Target: DUF4488 domain-containing protein from Flavobacteriales bacterium.

Target sequence, numbered sequentially: MKRLIFFLTVSVIMTQCANTEKNKKIESFSGWWIYGQGEHIFKEEKSLNEFQIVFLEEENDIELLYLSITEMEYFPMECIMKGYIDNNILKVIDFEITYIQGCGQELE

Starting nanobody (VHH), also numbered sequentially: QVQLQESGGGLVQAGGSLRLSCAGSGRTDSILNMAWFRQAPGKEREFVSSIFFENDYTVYRDSVKGRFTIARDNAANAVYLQMNSLKPEDTAVYYCAANLKGKLRLYWGQGTQVTVSS

Backbone model:
Amino acid sequence: MKRLIFFLTVSVIMTQCANTEKNKKIESFSGWWIYGQGEHIFKEEKSLNEFQIVFLEEENDIELLYLSITEMEYFPMECIMKGYIDNNILKVIDFEITYIQGCGQELE
Amino acid sequence: QVQLQESGGGLVQAGGSLRLSCAGSGRTDSILNMAWFRQAPGKEREFVSSIFFENDYTVYRDSVKGRFTIARDNAANAVYLQMNSLKPEDTAVYYCAANLKGKLRLYWGQGTQVTVSS
């Protein structure tokens, strides 16, 4: 009979340790992707802050993809980046081009 | 995914013309743009031209403007690169590439050799 009482006293010490899992909320950021000399920068439209980009999907050809759209280094690509900001770095999982130069009158 | 197949390369004298073709198959409904790149021996692969499928907007590297024309055939999911007034410095392996919506990568063809003799 006295063994059951011993377990009840241990349950009074409750520290609800919340899981500290680093769940990142994926957000969309509108702005400009700028690539040159091996560096990827995102300038956010709302804040005008600049972030270094890290692409979370490993693709060897991300620079060539940029050039297929912009033609040249340092030409700002208007886009939406999907990812999250951590320590002033934008970690990207996806992007979408929001403006294609040229036939802008058609898109006015 | 998408598969790309280039054709139309060959040997031509300076001042001549060639027309490259790139036919796409597979998931071609998601293509955002298609592009031509080229790589000369000992050099890095460089952009040549691209065309956007949404509005047919085209871009060219400066050194080929006025000589090269990119166009597409919507019915065939194909792009063409008409190369006129060819120069020895245009000698390279030409690669077709596709960028698909929502993908952070290029899909590549196997390349076609273009050789311009002086």
């Amino acid at each position: 009979m006295k063994r059951l009482i011993f377990f009840l006293t241990v349950s009074v010490i409750m520290t609800q340790c919340a899981n500290t899992e680093k769940n990142k909320k994926i957000e969309s950021f509108s702005g400009w992707w700028i690539y040159g000399q091996g560096e990827h920068i995102f300038k956010e439209e709302k804040s005008l802050n600049e972030f270094q980009i890290v692409f979370l999907e490993e693709e060897n050809d991300i620079e060539l993809l940029y050039l297929s759209i912009t033609e040249m280094e340092y030409f700002p690509m208007e886009c939406i980046m999907k990812g999250y900001i951590d320590n002033n770095i934008l970690k990207v999982i996806d992007f979408e081009i929001t403006y294609i130069q040229g036939c802008g009158q058609e898109l006015e | 995914q998408v598969q790309l197949q280039e054709s139309g390369g060959g040997l031509v004298q300076a001042g001549g013309s060639l027309r490259l073709s790139c036919a796409g198959s597979g998931r071609t409904d998601s293509i955002l743009n298609m592009a031509w790149f080229r790589q000369a021996p000992g050099k890095e692969r460089e952009f040549v031209s691209s065309i956007f499928f949404e509005n047919d907007y085209t871009v060219y590297r400066d050194s080929v403007k006025g000589r090269f024309t990119i166009a597409r055939d919507n019915a065939a999911n194909a792009v063409y690169l008409q190369m006129n007034s060819l120069k020895p410095e245009d000698t390279a392996v030409y690669y077709c590439a596709a960028n698909l919506k929502g993908k952070l990568r290029l899909y590549w063809g196997q390349g076609t050799q273009v050789t311009v003799s002086s």

Every structure and every outcome described here was computed by a structure prediction model; no assay measured any of them.

## Mutant 1: Asn55→Ile

The starting design was the first incumbent. The swap fell in CDR2, where the binder's Asn55 made only marginal contact with the target's Ile100 and Cys103. Asn55→Ile vs. the incumbent: predicted to be much weaker. Asn55 was kept. The model did not settle on a reliable placement for the mutant, so no new contacts could be read. The old contacts were too slight to explain so large a drop; replacing a polar side chain with a greasy one at a sparsely covered spot may have contributed.

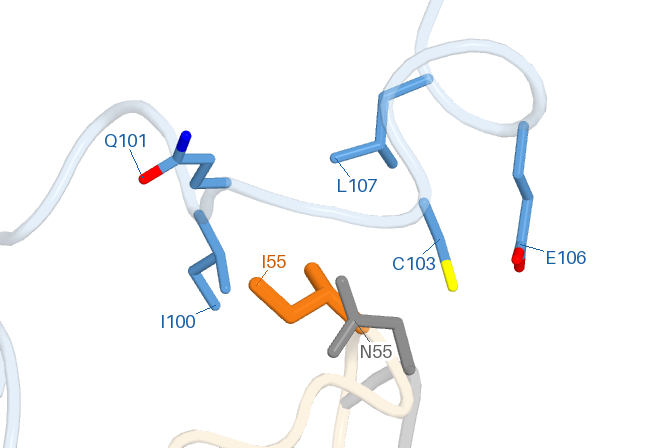
Asn55→Ile laid onto the incumbent's pose, with the old side chain in gray, the new one in orange and target residues, including Ile100 and Cys103, in blue. The close-ups each come from a single predicted structure, whose polar contacts are dashed; some don't hold up in repeat predictions, and the text doesn't count them.

## Mutant 2: Arg105→Glu

Arg105, in CDR3, lay against the target's Glu59 and formed a salt bridge with it. The swap replaced a positive charge with a negative one. The Arg105→Glu mutant was scored against the incumbent, and its predicted binding was judged far worse. Arg105 stayed. No trustworthy pose emerged, so Glu105 could not be assigned any contacts. The likely reason is charge: a second acid facing Glu59 would be expected to repel it where the arginine had attracted it.

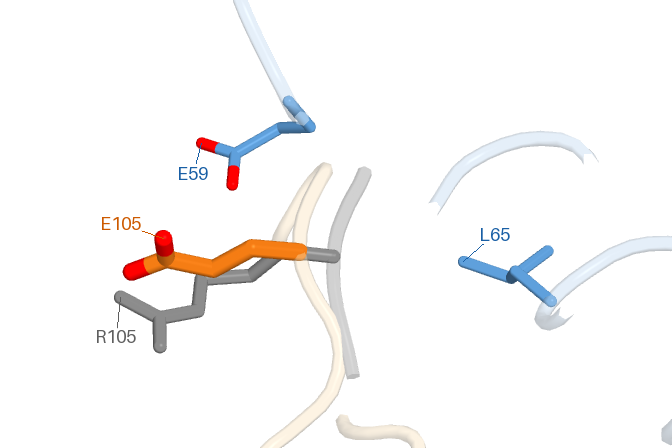
Arg105→Glu laid onto the incumbent's pose, beside the target's Glu59 and Leu65.

## Mutant 3: Ala35→Thr + Ser50→Tyr + Gly102→Thr + Arg105→Asn

Four swaps were made together. Ala35 (CDR1) grazed the target's Ser68, Ser50 (CDR2) hydrogen-bonded to the backbone of that same serine, Gly102 (CDR3) came close to Asp94, and Arg105 (CDR3) held its salt bridge with Glu59. If tested, the quadruple mutant would be expected to come out far behind the incumbent. None of the four was carried forward. The interface could not be modelled with confidence, and the new contacts are unknown. Asn105 could not have preserved the salt bridge, and Tyr50 is much bulkier than serine, but the combination does not show which swap did the harm.

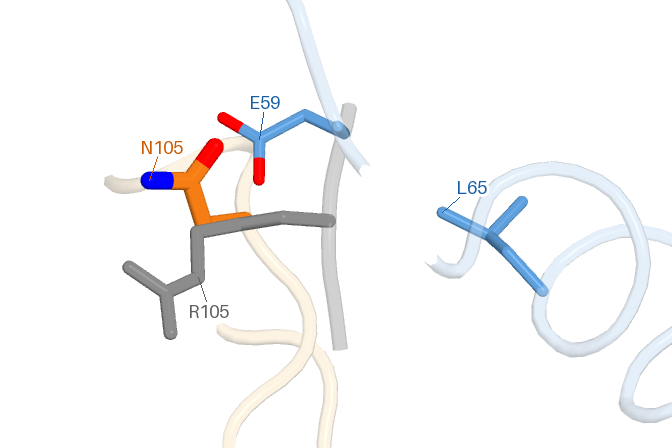
Arg105→Asn, one of the four swaps, laid onto the incumbent's pose near the target's Glu59 and Leu65.

## Mutant 4: Leu106→Ile

Leu106, in CDR3, rested against two leucines of the target, Leu64 and Leu65. Isoleucine is equally greasy and has the same number of atoms, arranged differently. Per the model, Leu106→Ile probably lowers affinity for the target by a large margin. Leu106 remained. The predicted pose was too uncertain to yield contacts for Ile106. Since polarity and size barely changed, side-chain shape is the remaining suspect, though the contacts do not prove it.

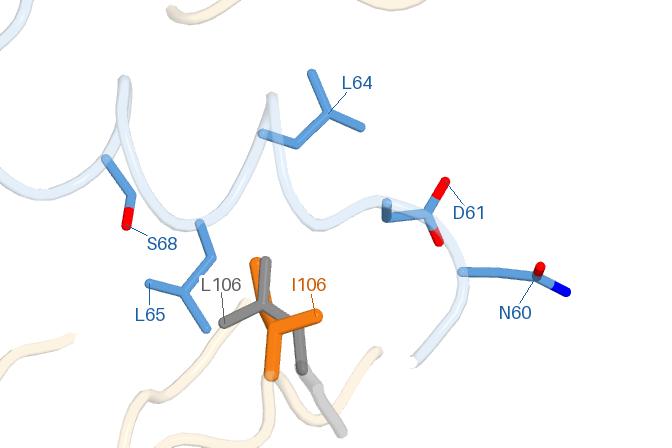
Leu106→Ile in CDR3, with target residues including Leu64, Leu65 and Ser68.

## Mutant 5: Asn33→His

In CDR1, Asn33 hydrogen-bonded to the target's Ser68, through both that residue's side chain and its backbone. Asn33→His vs. the incumbent: predicted to be stronger. His33 was carried forward in the new incumbent. It kept a hydrogen bond to Ser68, gave up the one to the backbone, and gained contact with Ile69. A plausible reason is that histidine combines a polar ring, able to hydrogen-bond, with enough flat surface to cover a greasy neighbour.

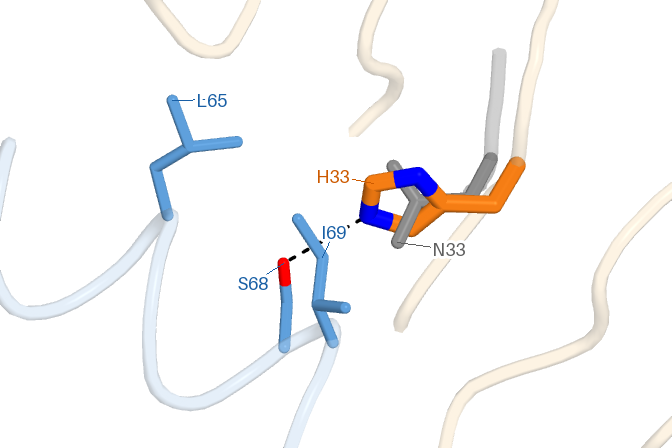
Asn33→His in CDR1, facing the target's Leu65, Ser68 and Ile69.

## Mutant 6: Arg105→Gly

With His33 in place, the model no longer showed the Arg105 salt bridge; the side chain only skimmed the target's Glu58 and Leu65. This swap removed the side chain altogether. The Arg105→Gly mutant was scored against the incumbent, and its predicted binding was judged about equivalent. The incumbent was left unchanged, with Arg105. Gly105 lay loosely near Asn60, Ile62 and Leu65, while the neighbouring Leu104 lost its contact with Ile62. The small effect fits an arginine that was contributing little in this pose.

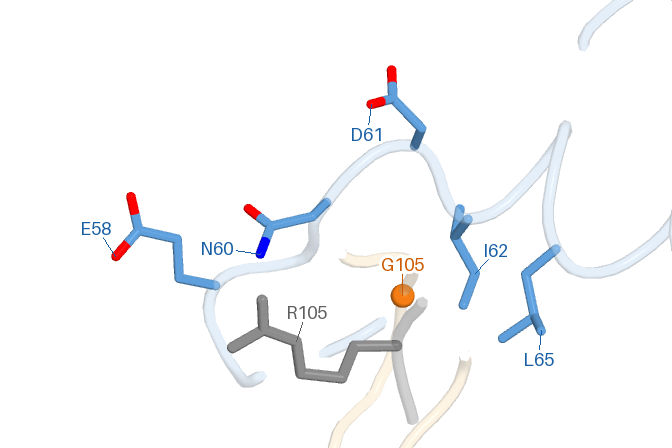
Arg105→Gly in CDR3, near the target's Glu58, Asn60, Asp61, Ile62 and Leu65.

## Mutant 7: Phe52→Arg

Phe52, in CDR2, covered the target's Ile69 and Ile100. The swap put a long, charged side chain in place of an aromatic one. If tested, Phe52→Arg would be expected to finish far behind the incumbent. Phe52 was retained. The model gave no dependable arrangement for Arg52, so its partners remained unknown. Loss of greasy cover over two isoleucines is a reasonable explanation for this swap made alone.

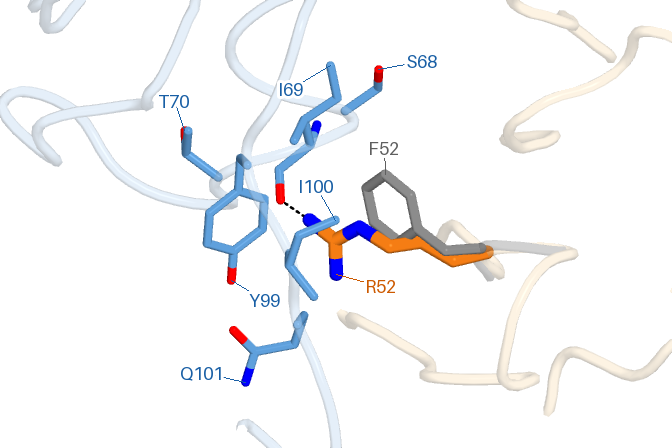
Phe52→Arg in CDR2, with target residues including Ile69, Tyr99, Ile100 and Gln101.

## Mutant 8: Leu104→Met

Leu104, in CDR3, sat among the target's Phe55, Ile62 and Phe95, a largely greasy patch. Per the model, Leu104→Met probably boosts affinity for the target. The incumbent now carried Met104 alongside His33. Met104 touched Trp33, Phe55, Glu59, Ile62, Val92, Ile93, Asp94 and Phe95 of the target, a much wider set than leucine had reached. Methionine is longer and more flexible while still greasy, which probably let it fill more of this patch.

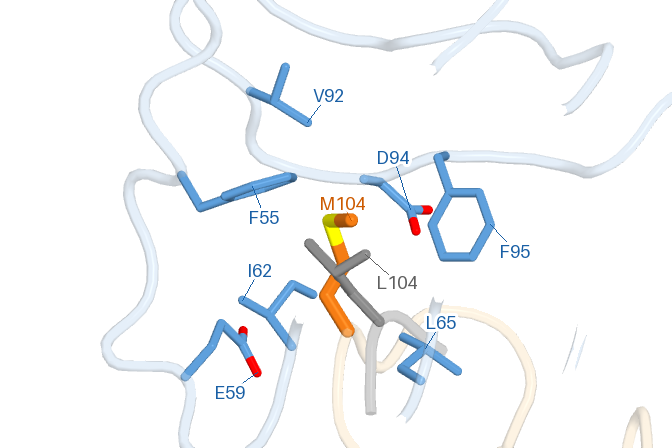
Leu104→Met in CDR3, among target residues including Phe55, Ile62, Val92 and Phe95.

## Mutant 9: Asn55→Phe + Tyr57→Trp + Lys103→Trp + Met104→Asn

This mutant combined two CDR2 swaps with two in CDR3. Asn55 lay at the fringe of the target's Ile100 and Gln101; Tyr57 contacted both and hydrogen-bonded to the backbone of Gly102; Lys103 came near Asp94; and Met104 filled its broad greasy patch. The quadruple mutant vs. the incumbent: predicted to be much weaker. All four original residues stayed. No new contacts could be assigned, because the pose was unreliable. Placing polar Asn104 where methionine had met mostly greasy residues may have been costly, but the other three swaps could equally have contributed.

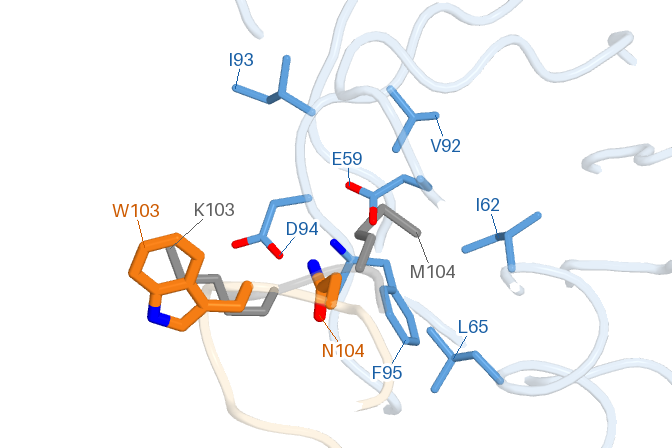
Lys103→Trp and Met104→Asn, two of the four swaps, laid onto the incumbent's pose near target residues including Glu59, Phe95 and Asp94.

## Mutant 10: Glu54→Trp

Glu54, in CDR2, was only just within reach of the target's Ile100. The Glu54→Trp mutant was scored against the incumbent, and its predicted binding was judged worse. Glu54 was kept. Trp54 did settle against Ile100, but other contacts disappeared: Tyr57 with Ile100, the Asp62 backbone hydrogen bond to Glu71, and Met104 with Phe55. The bulky newcomer probably took Tyr57's place on Ile100 rather than adding to it.

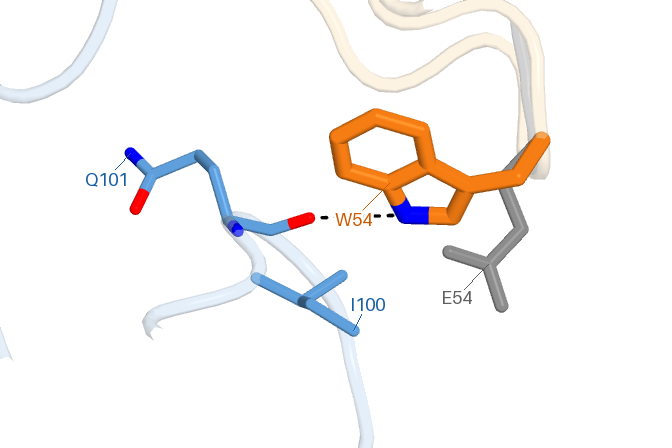
Glu54→Trp in CDR2, with the old binder laid onto the new pose, near the target's Ile100 and Gln101.

## Mutant 11: Leu106→Phe

The swap returned to CDR3, where Leu106 still lay on the target's Leu64 and Leu65. If tested, Leu106→Phe would be expected to come out far behind the incumbent. Leu106 was retained. Phe106 kept both leucines, added contact with Ser68, and its backbone hydrogen-bonded to Asp61; elsewhere, Met104 lost Ile62. Local contacts therefore increased while the prediction fell, so they do not explain the result. The larger ring may have fitted poorly with the rest of this binder.

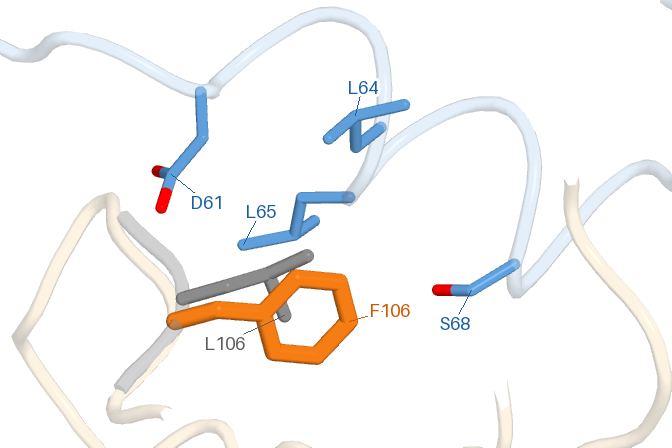
Leu106→Phe in CDR3, with the target's Asp61, Leu64, Leu65 and Ser68.

## Mutant 12: Phe52→Arg

The CDR2 swap from Mutant 7 was repeated, now with Met104 present. Phe52 again covered the target's Ile69 and Ile100. Per the model, Phe52→Arg probably lowers affinity for the target, and by a large margin. Phe52 stayed. This time a pose was available: Arg52 hydrogen-bonded to the backbone of Tyr99, while Met104 lost Ile62 and Val92. One polar contact apparently did not repay the greasy contacts given up.

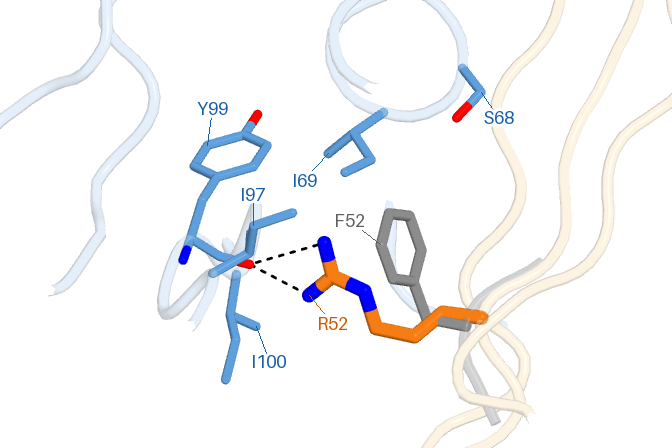
Phe52→Arg in CDR2, with target residues including Ile69, Tyr99 and Ile100.

## Mutant 13: Arg105→Gln

Arg105, in CDR3, still made only light contact with the target, at Glu59 and Leu65. Glutamine is shorter and uncharged but remains polar. Arg105→Gln vs. the incumbent: predicted to be much weaker. Arg105 was kept. Gln105 skimmed Asn60 and Leu65. Farther away, Tyr57 lost Ile100, the Asp62 backbone lost its hydrogen bond to Glu71, and Met104 lost Ile62. Missing charge alone cannot be the reason, since glycine at this position had been predicted to be about neutral; the contacts leave the size of the drop unexplained.

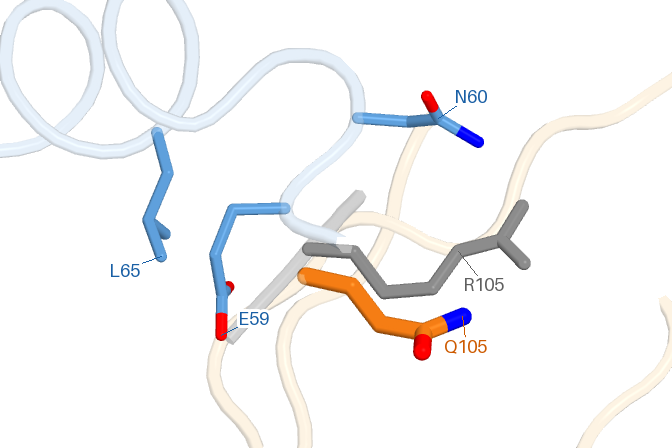
Arg105→Gln in CDR3, near the target's Glu59, Asn60 and Leu65.

## Mutant 14: Tyr57→Trp

Tyr57, in CDR2, contacted the target's Ile100 and Gln101 and hydrogen-bonded to the backbone of Gly102. The Tyr57→Trp mutant was scored against the incumbent, and its predicted binding was judged far worse. Tyr57 stayed. Trp57 spread over Ile100, Gln101, Gly102, Gln105 and Leu107, yet the hydrogen bond was gone and Met104 lost Ile62. Tryptophan has no hydroxyl group and is larger, so a lost polar contact and added bulk are likely, though unproven, causes.

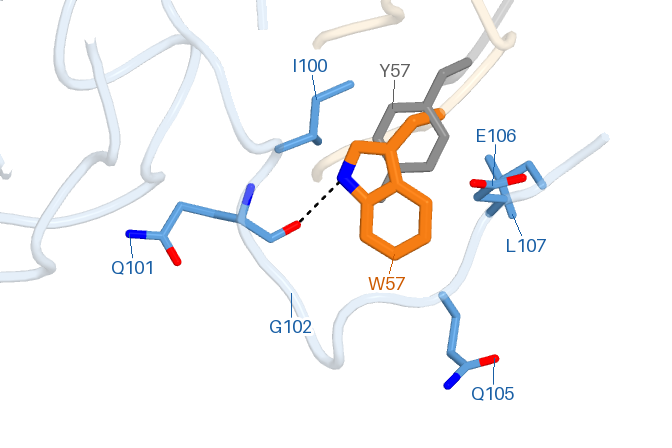
Tyr57→Trp in CDR2, with target residues including Ile100, Gln101, Gly102 and Leu107.

## Mutant 15: Phe52→Arg + Asn99→His + Arg105→Gly + Leu106→Phe

Four swaps were combined, one in CDR2 and three in CDR3. Phe52 covered the target's Ile69 and Ile100, Asn99 touched Leu65, Arg105 grazed Glu59 and Leu65, and Leu106 lay on Leu64 and Leu65. If tested, this mutant would be expected to come out ahead of the incumbent. All four swaps were carried forward with His33 and Met104.

Arg52 now hydrogen-bonded to the backbones of Ile97 and Tyr99 and to Gln101. His99 stayed on Leu65, Gly105 remained loosely placed, and Phe106 kept both leucines while its backbone hydrogen-bonded to Asp61. His33 also gained Leu65, although Phe37 lost Ser68, Phe47 lost Glu71 and Tyr57 lost Ile100. Arg52 and Phe106 had each been predicted to be harmful alone, so the gain probably depended on the combination; no single swap can claim it.

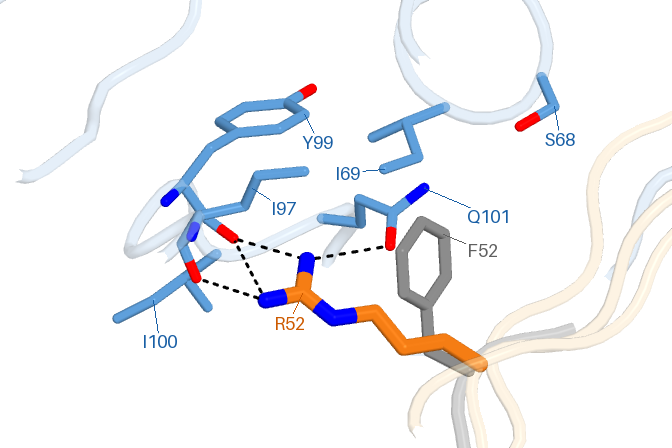
Phe52→Arg, one of the four swaps, with target residues including Ile97, Tyr99 and Gln101.

## Mutant 16: Phe106→Leu

This swap restored the original CDR3 leucine within the new incumbent. Phe106 had been lying on the target's Leu64 and Leu65, with its backbone hydrogen-bonded to Asp61. Per the model, Phe106→Leu probably lowers affinity for the target by a large margin. Phe106 was kept. Leu106 still met both leucines, but its backbone paired with that of Asn60 instead. Phe37 regained Ser68, while His33 lost Leu65 and Arg52 lost Gln101. The smaller, non-aromatic side chain probably no longer suited its altered surroundings.

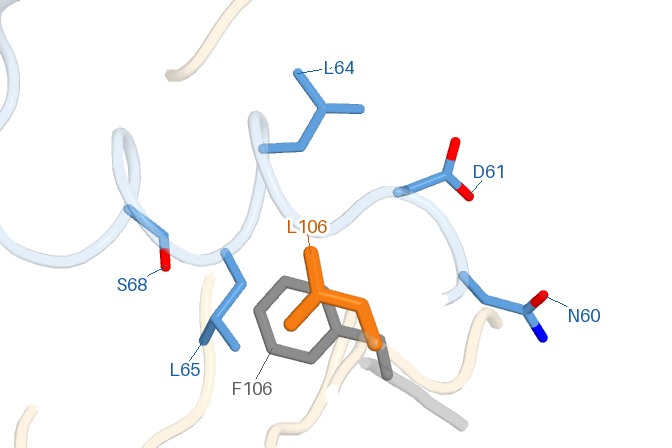
Phe106→Leu in CDR3, with target residues including Asn60, Asp61, Leu64 and Leu65.

## Mutant 17: Arg52→Leu + Tyr57→Gly + Gly102→Ser + Lys103→Arg

Two CDR2 and two CDR3 swaps were made together. Arg52 held its hydrogen bonds to the target's Ile97, Tyr99 and Gln101, Tyr57 contacted Gln101 and Gly102, Gly102 of the binder came near Asp94, and Lys103 formed a salt bridge with Glu59. The quadruple mutant vs. the incumbent: predicted to be much weaker. None of the swaps was adopted. Leu52 touched only Gln101, Gly57 hardly reached it, Ser102 had no lasting contact, and Arg103 hydrogen-bonded to Asn60 instead of pairing with Glu59. Lost polar and aromatic contacts probably contributed, but their shares cannot be separated.

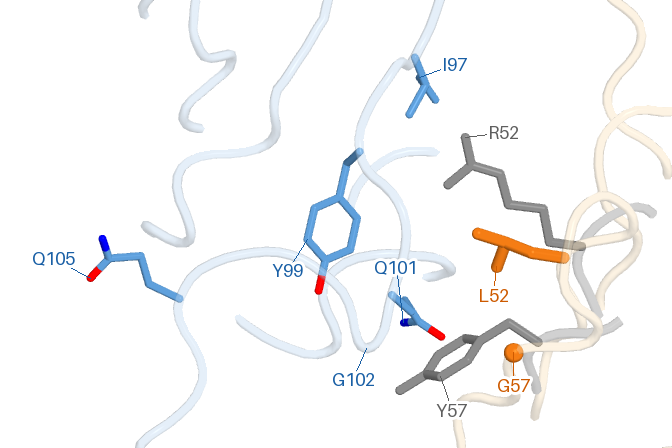
Arg52→Leu and Tyr57→Gly, two of the four swaps, near target residues including Ile97, Tyr99, Gln101 and Gly102.

## Final design

The best design overall was Mutant 15, which differs from the start by Asn33→His, Phe52→Arg, Asn99→His, Leu104→Met, Arg105→Gly and Leu106→Phe. It was predicted to bind far more strongly than the starting nanobody.

Final sequence: QVQLQESGGGLVQAGGSLRLSCAGSGRTDSILHMAWFRQAPGKEREFVSSIRFENDYTVYRDSVKGRFTIARDNAANAVYLQMNSLKPEDTAVYYCAAHLKGKMGFYWGQGTQVTVSS

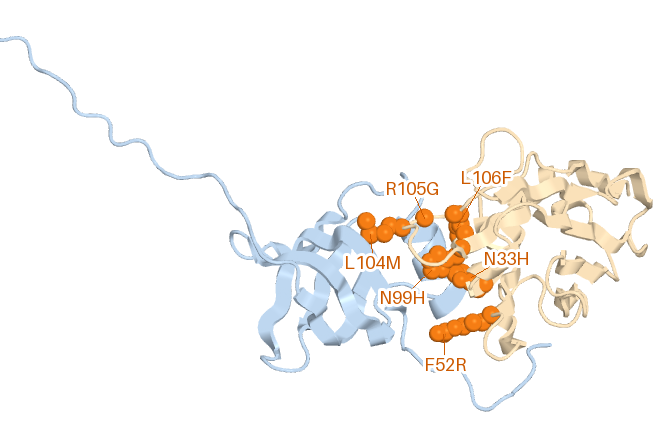
The whole final complex, with the target in pale blue, the binder in pale orange and the side chains that differ from the start shown as orange spheres.

## What this target wants from a binder

The predictions favor a greasy CDR3 core bordered by well-placed polar contacts. Position 104 needs a long, flexible, greasy side chain: methionine was favored over leucine against the patch around the target's Phe55, Val92 and Phe95. Asparagine there appeared only in a losing combination. Position 106 needs a greasy side chain matched to its surroundings. Phenylalanine was favored in the final context and leucine in the earlier one, while isoleucine fared poorly in the starting design.

Position 33 favors histidine, which can hydrogen-bond to Ser68 and cover nearby greasy residues. Position 52 depends on context: arginine looked harmful alone but belonged to the winning combination, where it hydrogen-bonded along Ile97, Tyr99 and Gln101. Tyrosine is the safest choice at 57, since tryptophan alone was predicted to be much weaker. Ser50, hydrogen-bonded to the backbone of Ser68, and Lys103, paired with Glu59, also look worth keeping, although their replacements were tried only in groups.

At 105, the predictions disfavor glutamate, which would face the target's acidic Glu59, and glutamine also fared badly; glycine was tolerated. Bulky or greasy replacements at 54 and 55 are best avoided, with the evidence clearest for tryptophan at 54 and isoleucine at 55. More contacts did not guarantee a better prediction, and swaps that failed alone sometimes belonged to a combination that succeeded.